Student: The surface this binder covers combines helices, a strand and nearby loops, including the very end of the target's chain. The target is UPF0102 protein C0V97_07250 from Asaia, and the binder is a 69-residue minibinder.

Target: MRGSAAHMAGKEAESHACALIAQHGFSIMARRCRTPLGEIDVVAASPTTLIFVEVKQRRSLTEAAFALAAAQQRRVLQAADYLIQTRPEWHREAVRIDLIMRDEWGKLEWREDILRAF

Starting binder: MDPHDQIMAGLSIPVVRFYLTRIKSRDLPFTRRFLRRVERVAPKAENGEAAANIETLRQALKERIAELS

Predicted starting complex, target first:
Amino acid sequence: MRGSAAHMAGKEAESHACALIAQHGFSIMARRCRTPLGEIDVVAASPTTLIFVEVKQRRSLTEAAFALAAAQQRRVLQAADYLIQTRPEWHREAVRIDLIMRDEWGKLEWREDILRAF
Amino acid sequence: MDPHDQIMAGLSIPVVRFYLTRIKSRDLPFTRRFLRRVERVAPKAENGEAAANIETLRQALKERIAELS
Repeated sequence: MRGSAAHMAGKEAESHACALIAQHGFSIMARRCRTPLGEIDVVAASPTTLIFVEVKQRRSLTEAAFALAAAQQRRVLQAADYLIQTRPEWHREAVRIDLIMRDEWGKLEWREDILRAF
Repeated sequence: MDPHDQIMAGLSIPVVRFYLTRIKSRDLPFTRRFLRRVERVAPKAENGEAAANIETLRQALKERIAELS
């Protein structure tokens, strides 16, 4: 466990992100939500919106955009679709895929709707 | 080509389905911009399956625009 600084930092970033998500009026529906098509870090919902959140430990927002190349985005989209199809109790009128980045100083940056079509 | 255009050029059924869900809550300006992007990428479809999926999305966007207009 002492040799897992990256693992501990990732768990800390995810816990920090869940706290921030809850502060903004979302209920945490699942963490590390596994599907046959991939894993989603956090699934959360407000009364109007279902969000699928990826949490990354990075030094800057530019690196976050780089880390979610097309292949990663495709996997997140496929897993989210699977959950929408299989968890009708999670349905809301709006759906988003969001990114929360934690920099080396522990600051969280929340990017809403990172898979915009434009 | 940016990552969003790459996803569109290789558009799969699950991704179409996600986008169709997403547009149900979006306004007219967003939907028009999305259609323009779809039309720009359509000639770059990677294969026949992607082309058919892009056409499905394009038609749905046009229907949504008519609904919102």

How do they meet?

Tutor: Three binder helices lie against a hydrophobic patch bordered by polar and charged residues. Every structure here is computed, and every binding outcome is inferred from those models, not measured. Each step makes one substitution in the parent, the best design so far.

Student: What does H4->Y do in the binder's first helix?

Tutor: It ranks far lower. H4 hydrogen-bonds to the backbone of target I114 and R116 and rests against L115 and R116. With tyrosine, the binder has no reliable placement, perhaps because the larger ring fits poorly.

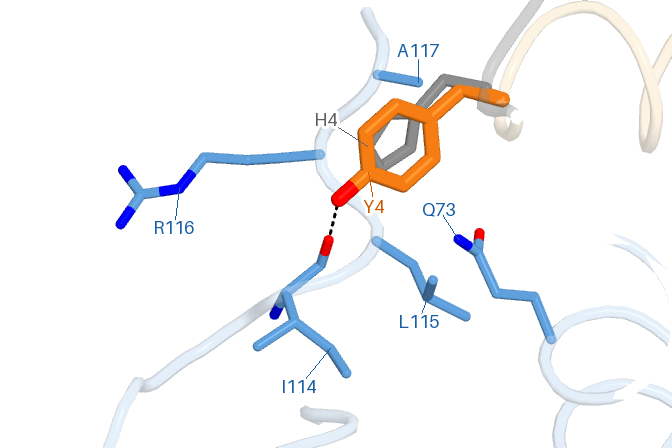
Binder H4->Y near target Q73, I114, L115 and R116, with the old side chain gray, the new one orange and target residues blue. Throughout, dashed lines are the polar contacts of just the one model drawn; some don't hold up in repeat predictions, and the text doesn't count them.

Student: And H4->L?

Tutor: It is a poorer predicted binder. Leucine cannot make histidine's side-chain hydrogen bonds, and the pose becomes uncertain. A nonpolar group may suit this stretch of target backbone poorly.

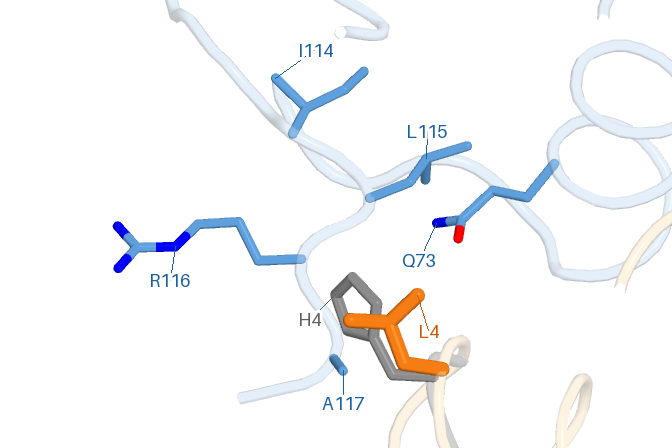
Binder H4->L near target I114, L115 and R116.

Student: What about H4->N?

Tutor: It ranks about the same, so H4 stays. Asparagine only grazes target Q73, L115 and R116. Being compact and polar may therefore matter more than making those particular hydrogen bonds.

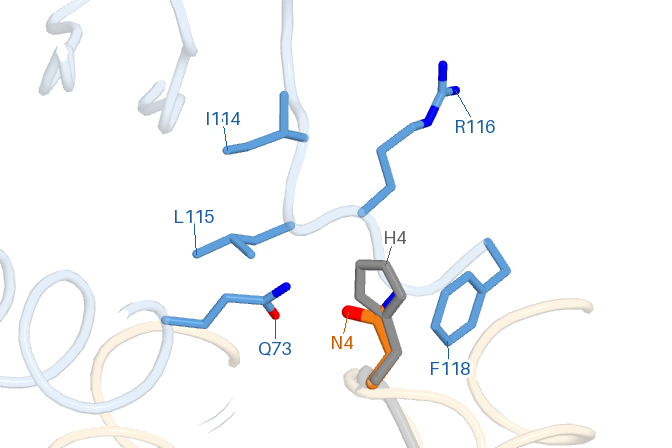
Binder H4->N beside target Q73, L115 and R116.

Student: How does M8->I fare, a turn further along?

Tutor: It is predicted to bind far more tightly and becomes the parent. Neither side chain touches the target consistently. Elsewhere, binder H4 trades its hydrogen bond to target R116 for one to Q73, binder R22 meets target L115, and binder F34 leaves target A117. Isoleucine might adjust how the helices sit, but the contacts do not clearly explain so large a gain.

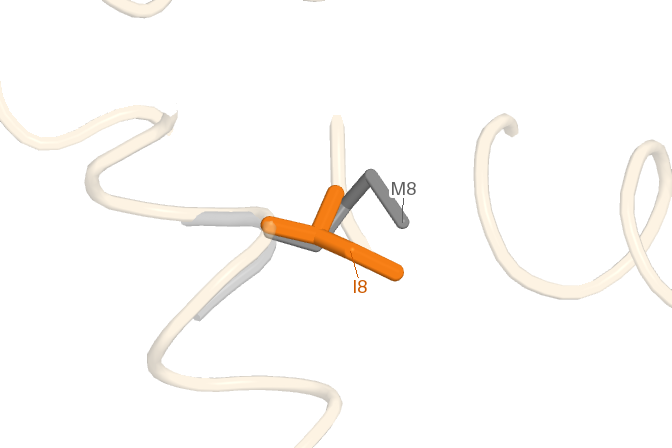
Binder M8->I, with no target residue close enough to be drawn.

Student: With I8 in place, what does H4->M do?

Tutor: It is predicted to diminish binding sharply. Methionine keeps the contact with target L115 and adds A117, but loses the hydrogen bond to Q73, while binder R22 stops packing against target L115. This again suggests that position 4 prefers a polar residue.

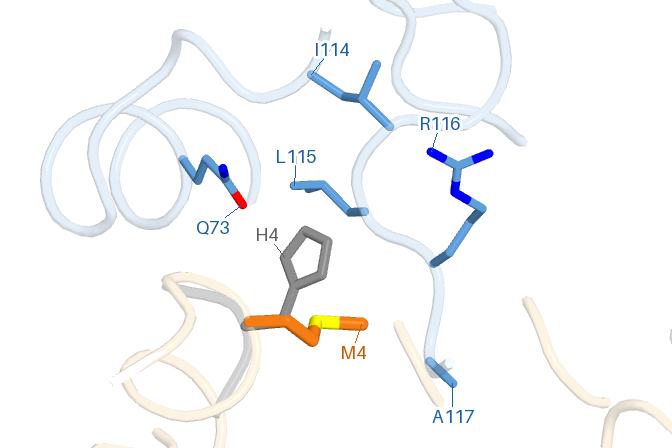
Binder H4->M with target Q73, L115 and A117.

Student: Moving to the second helix, what about T21->D?

Tutor: That ranks far lower. T21 only brushes target V95, yet aspartate leaves the complex without a dependable pose. So light a contact explains little, though placing a charge beside a hydrophobic surface may be costly.

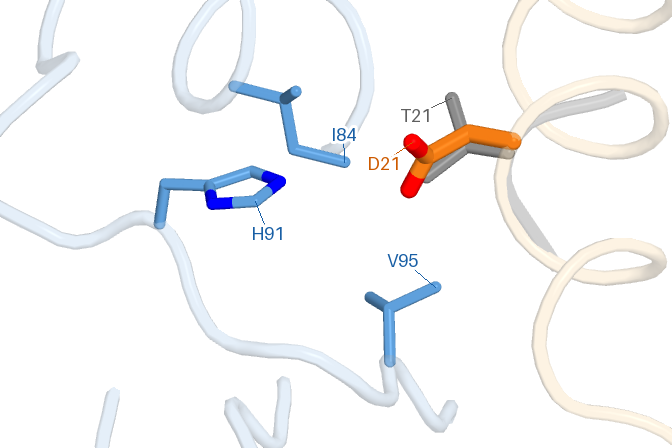
Binder T21->D laid onto the parent's pose, near target I84, H91 and V95.

Student: And F18->D in the same helix?

Tutor: It is predicted to bind far more weakly. F18 nestles among target L77, A80, I84, V95 and I97, bridging helix and strand. Aspartate gives no trustworthy pose, probably because a small, charged group cannot fill that hydrophobic site and resists leaving water.

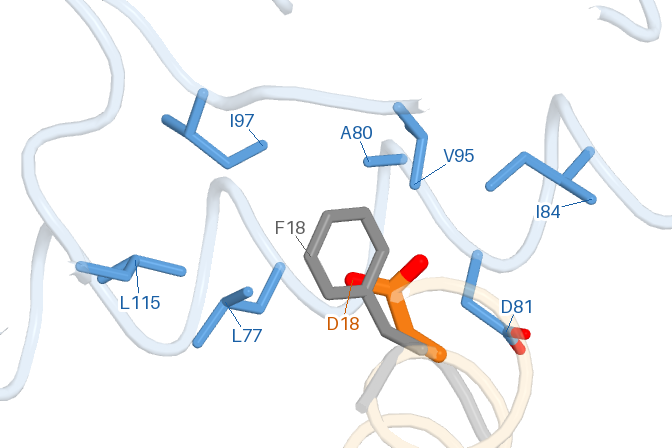
Binder F18->D laid onto the parent's pose, among target L77, A80, I84, V95 and I97.

Student: What happens next door with R17->A?

Tutor: It is a much poorer predicted binder. R17 lies against target D81 and Q85 and forms a salt bridge with D81. Alanine has neither the reach nor the charge, which may be why the binder's placement becomes uncertain.

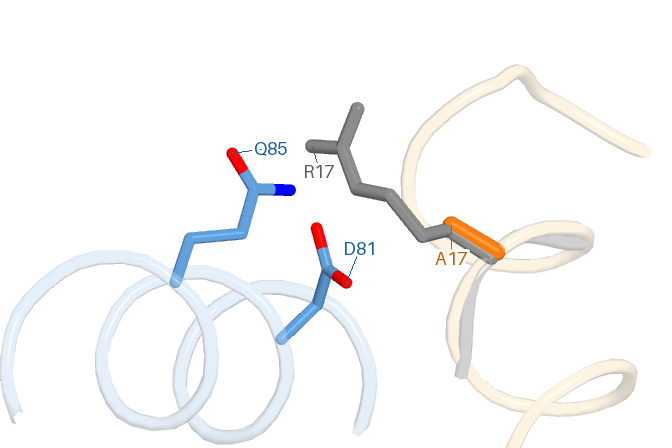
Binder R17->A beside target D81 and Q85.

Student: How does F18->Y compare with the parent?

Tutor: It ranks far lower. Tyrosine adds just a hydroxyl to the ring, yet no reliable pose remains. The hydrophobic site around target V95 and I97 may lack the room or a hydrogen-bond partner for it.

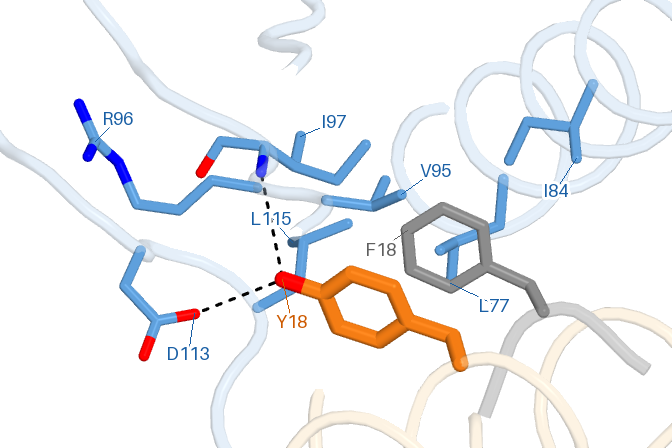
Binder F18->Y among target L77, I84, V95 and I97.

Student: What about R40->F in the third helix?

Tutor: Predicted binding is essentially unchanged, and R40 stays. Neither residue makes lasting contact with the target. Binder H4 loses its contacts with target Q73 and L115 at no evident cost, a warning against leaning too hard on any one modelled contact.

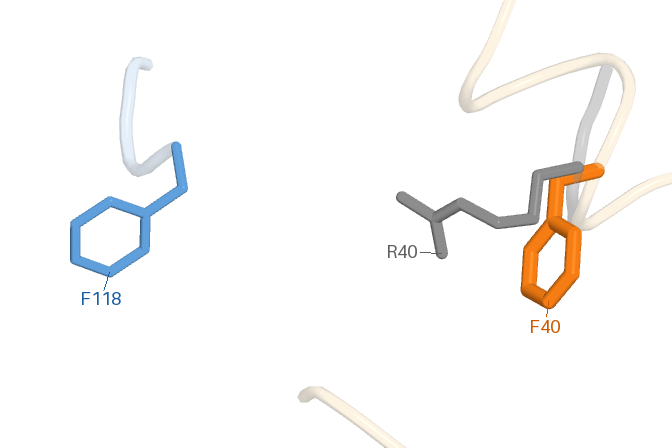
Binder R40->F with target F118.

Student: And R17->L?

Tutor: That substitution is predicted to diminish binding greatly. Leucine is bulkier than alanine, but it also cannot replace the salt bridge to target D81, and the pose is again unreliable. Hydrophobic bulk seems insufficient here.

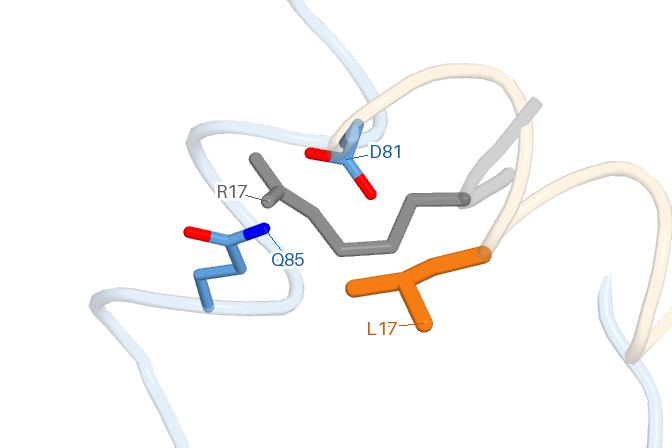
Binder R17->L near target D81 and Q85.

Student: What does S12->N do, in the loop between the first two helices?

Tutor: It ranks higher, so N12 joins I8 in the parent. Serine scarcely reaches target Q78, whereas the longer asparagine hydrogen-bonds to it. Two amides can pair well as donor and acceptor, which plausibly explains the gain. Binder S25 also picks up a contact with target E93.

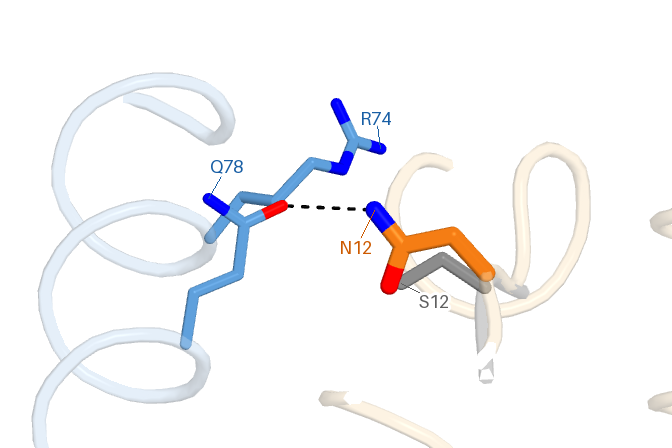
Binder S12->N beside target R74 and Q78.

Student: How does R17->Y fare on that parent?

Tutor: It is predicted to bind more weakly. Tyrosine only skims target D81 and Q85, and the salt bridge disappears, although binder R37 gains a hydrogen bond to the backbone of target R116. Alanine, leucine and tyrosine all lack the positive charge, suggesting that it matters.

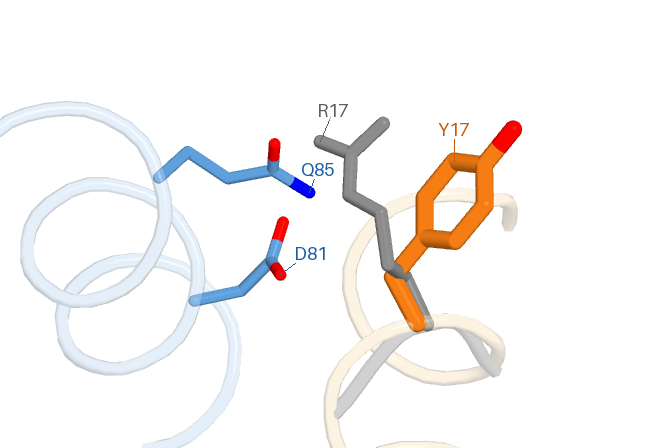
Binder R17->Y with target D81 and Q85.

Student: What about R22->F, later in the second helix?

Tutor: It is predicted to boost binding, and F22 is carried forward. R22 touches target V95 and L115, forms a salt bridge with D113 and hydrogen-bonds to the L115 backbone. Phenylalanine gives up those polar links and lies against target L115 and F118. Meanwhile, binder I7 meets target R74, binder P14 meets target L37, and binder R26 hydrogen-bonds to the backbone of target V95, while binder S25 leaves target E93. Hydrophobic packing and these adjustments apparently outweigh the losses.

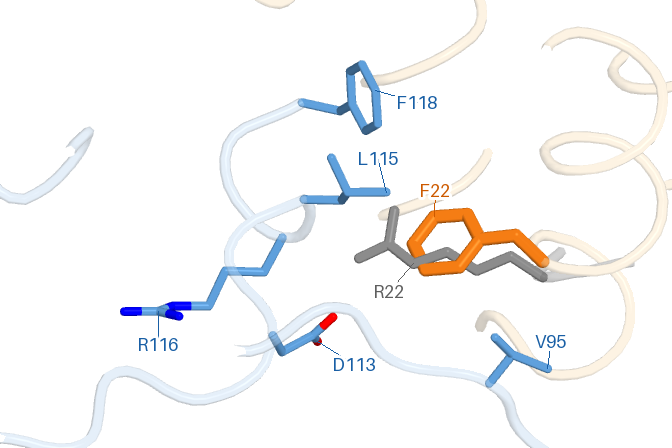
Binder R22->F among target V95, D113, L115 and F118.

Student: What does R37->V do in the third helix?

Tutor: It ranks level with the parent and is not kept. Both arginine and valine rest against target F118, so this contact does not seem to need a charge.

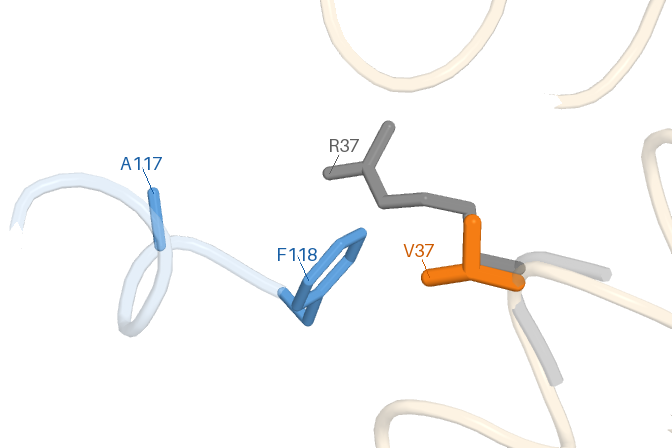
Binder R37->V near target A117 and F118.

Student: And R37->I?

Tutor: Predicted binding is again similar, so R37 remains. Isoleucine preserves the contact with target F118, and its extra carbon over valine brings no apparent benefit.

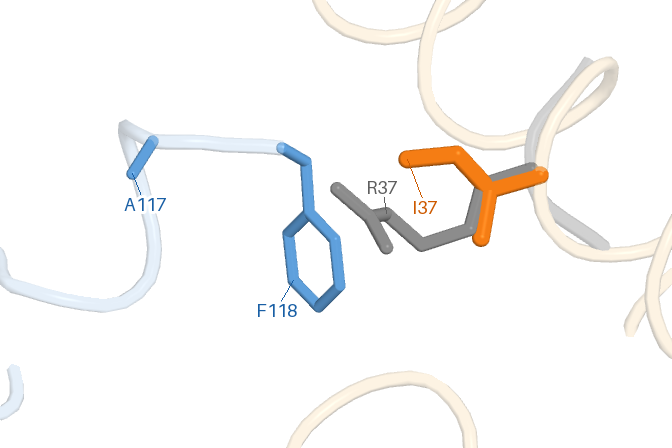
Binder R37->I beside target A117 and F118.

Student: How about F34->A, a turn earlier?

Tutor: The rank holds about steady, and the parent keeps F34. Alanine still touches target F118. Binder I8 now reaches that residue too, and binder T21 and F22 settle against target V95, while binder R33 loses its hydrogen bond to the backbone of target F118. Repacking may compensate for the missing ring.

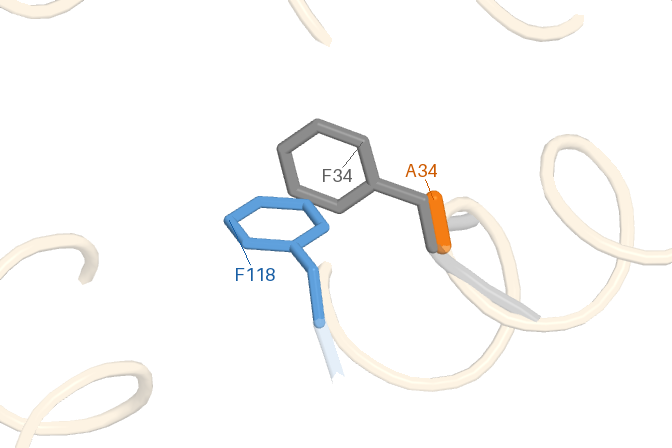
Binder F34->A with target F118.

Student: What does V15->I do in the second helix?

Tutor: It is a comparable predicted binder, so V15 stays. Valine contacts target L77, and isoleucine reaches R74 and Q78 as well. Touching more residues does not necessarily raise the rank.

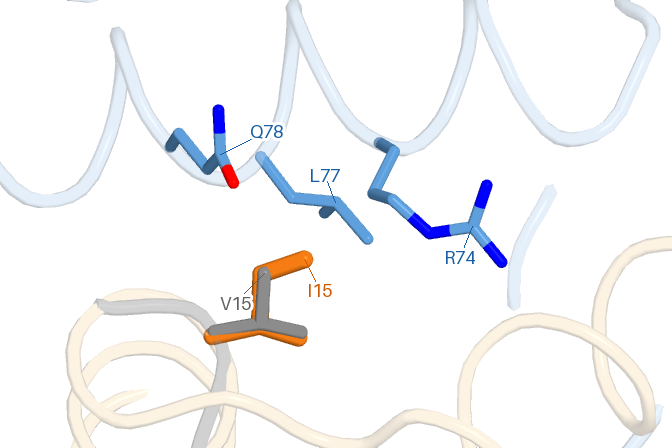
Binder V15->I near target R74, L77 and Q78.

Student: Which design comes out best overall?

Tutor: The one carrying M8->I/S12->N/R22->F, which ranks far higher than the start and has a confidently predicted interface.

Its sequence: MDPHDQIIAGLNIPVVRFYLTFIKSRDLPFTRRFLRRVERVAPKAENGEAAANIETLRQALKERIAELS

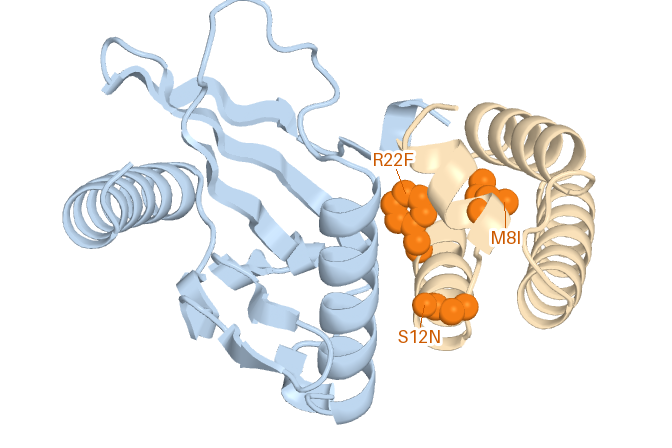
The whole final complex, with the target pale blue, the binder pale orange and the side chains changed by M8->I/S12->N/R22->F as orange spheres.

Student: So what does this target want from a binder?

Tutor: The predictions favor a hydrophobic center, with binder F18 between the target's helix and strand, binder I7 and V15 against target L77, and binder F22 against target L115 and F118. Around it, they favor arginine at 17 for target D81, asparagine at 12 for target Q78, and a compact polar residue at 4. Isoleucine is strongly preferred to methionine at 8, apparently indirectly.

They disfavor aspartate at binder position 18 or 21, even an added hydroxyl at 18, uncharged replacements at 17, and bulky or nonpolar residues at 4. Positions 15, 34, 37 and 40 tolerate the substitutions tried, with no predicted gain.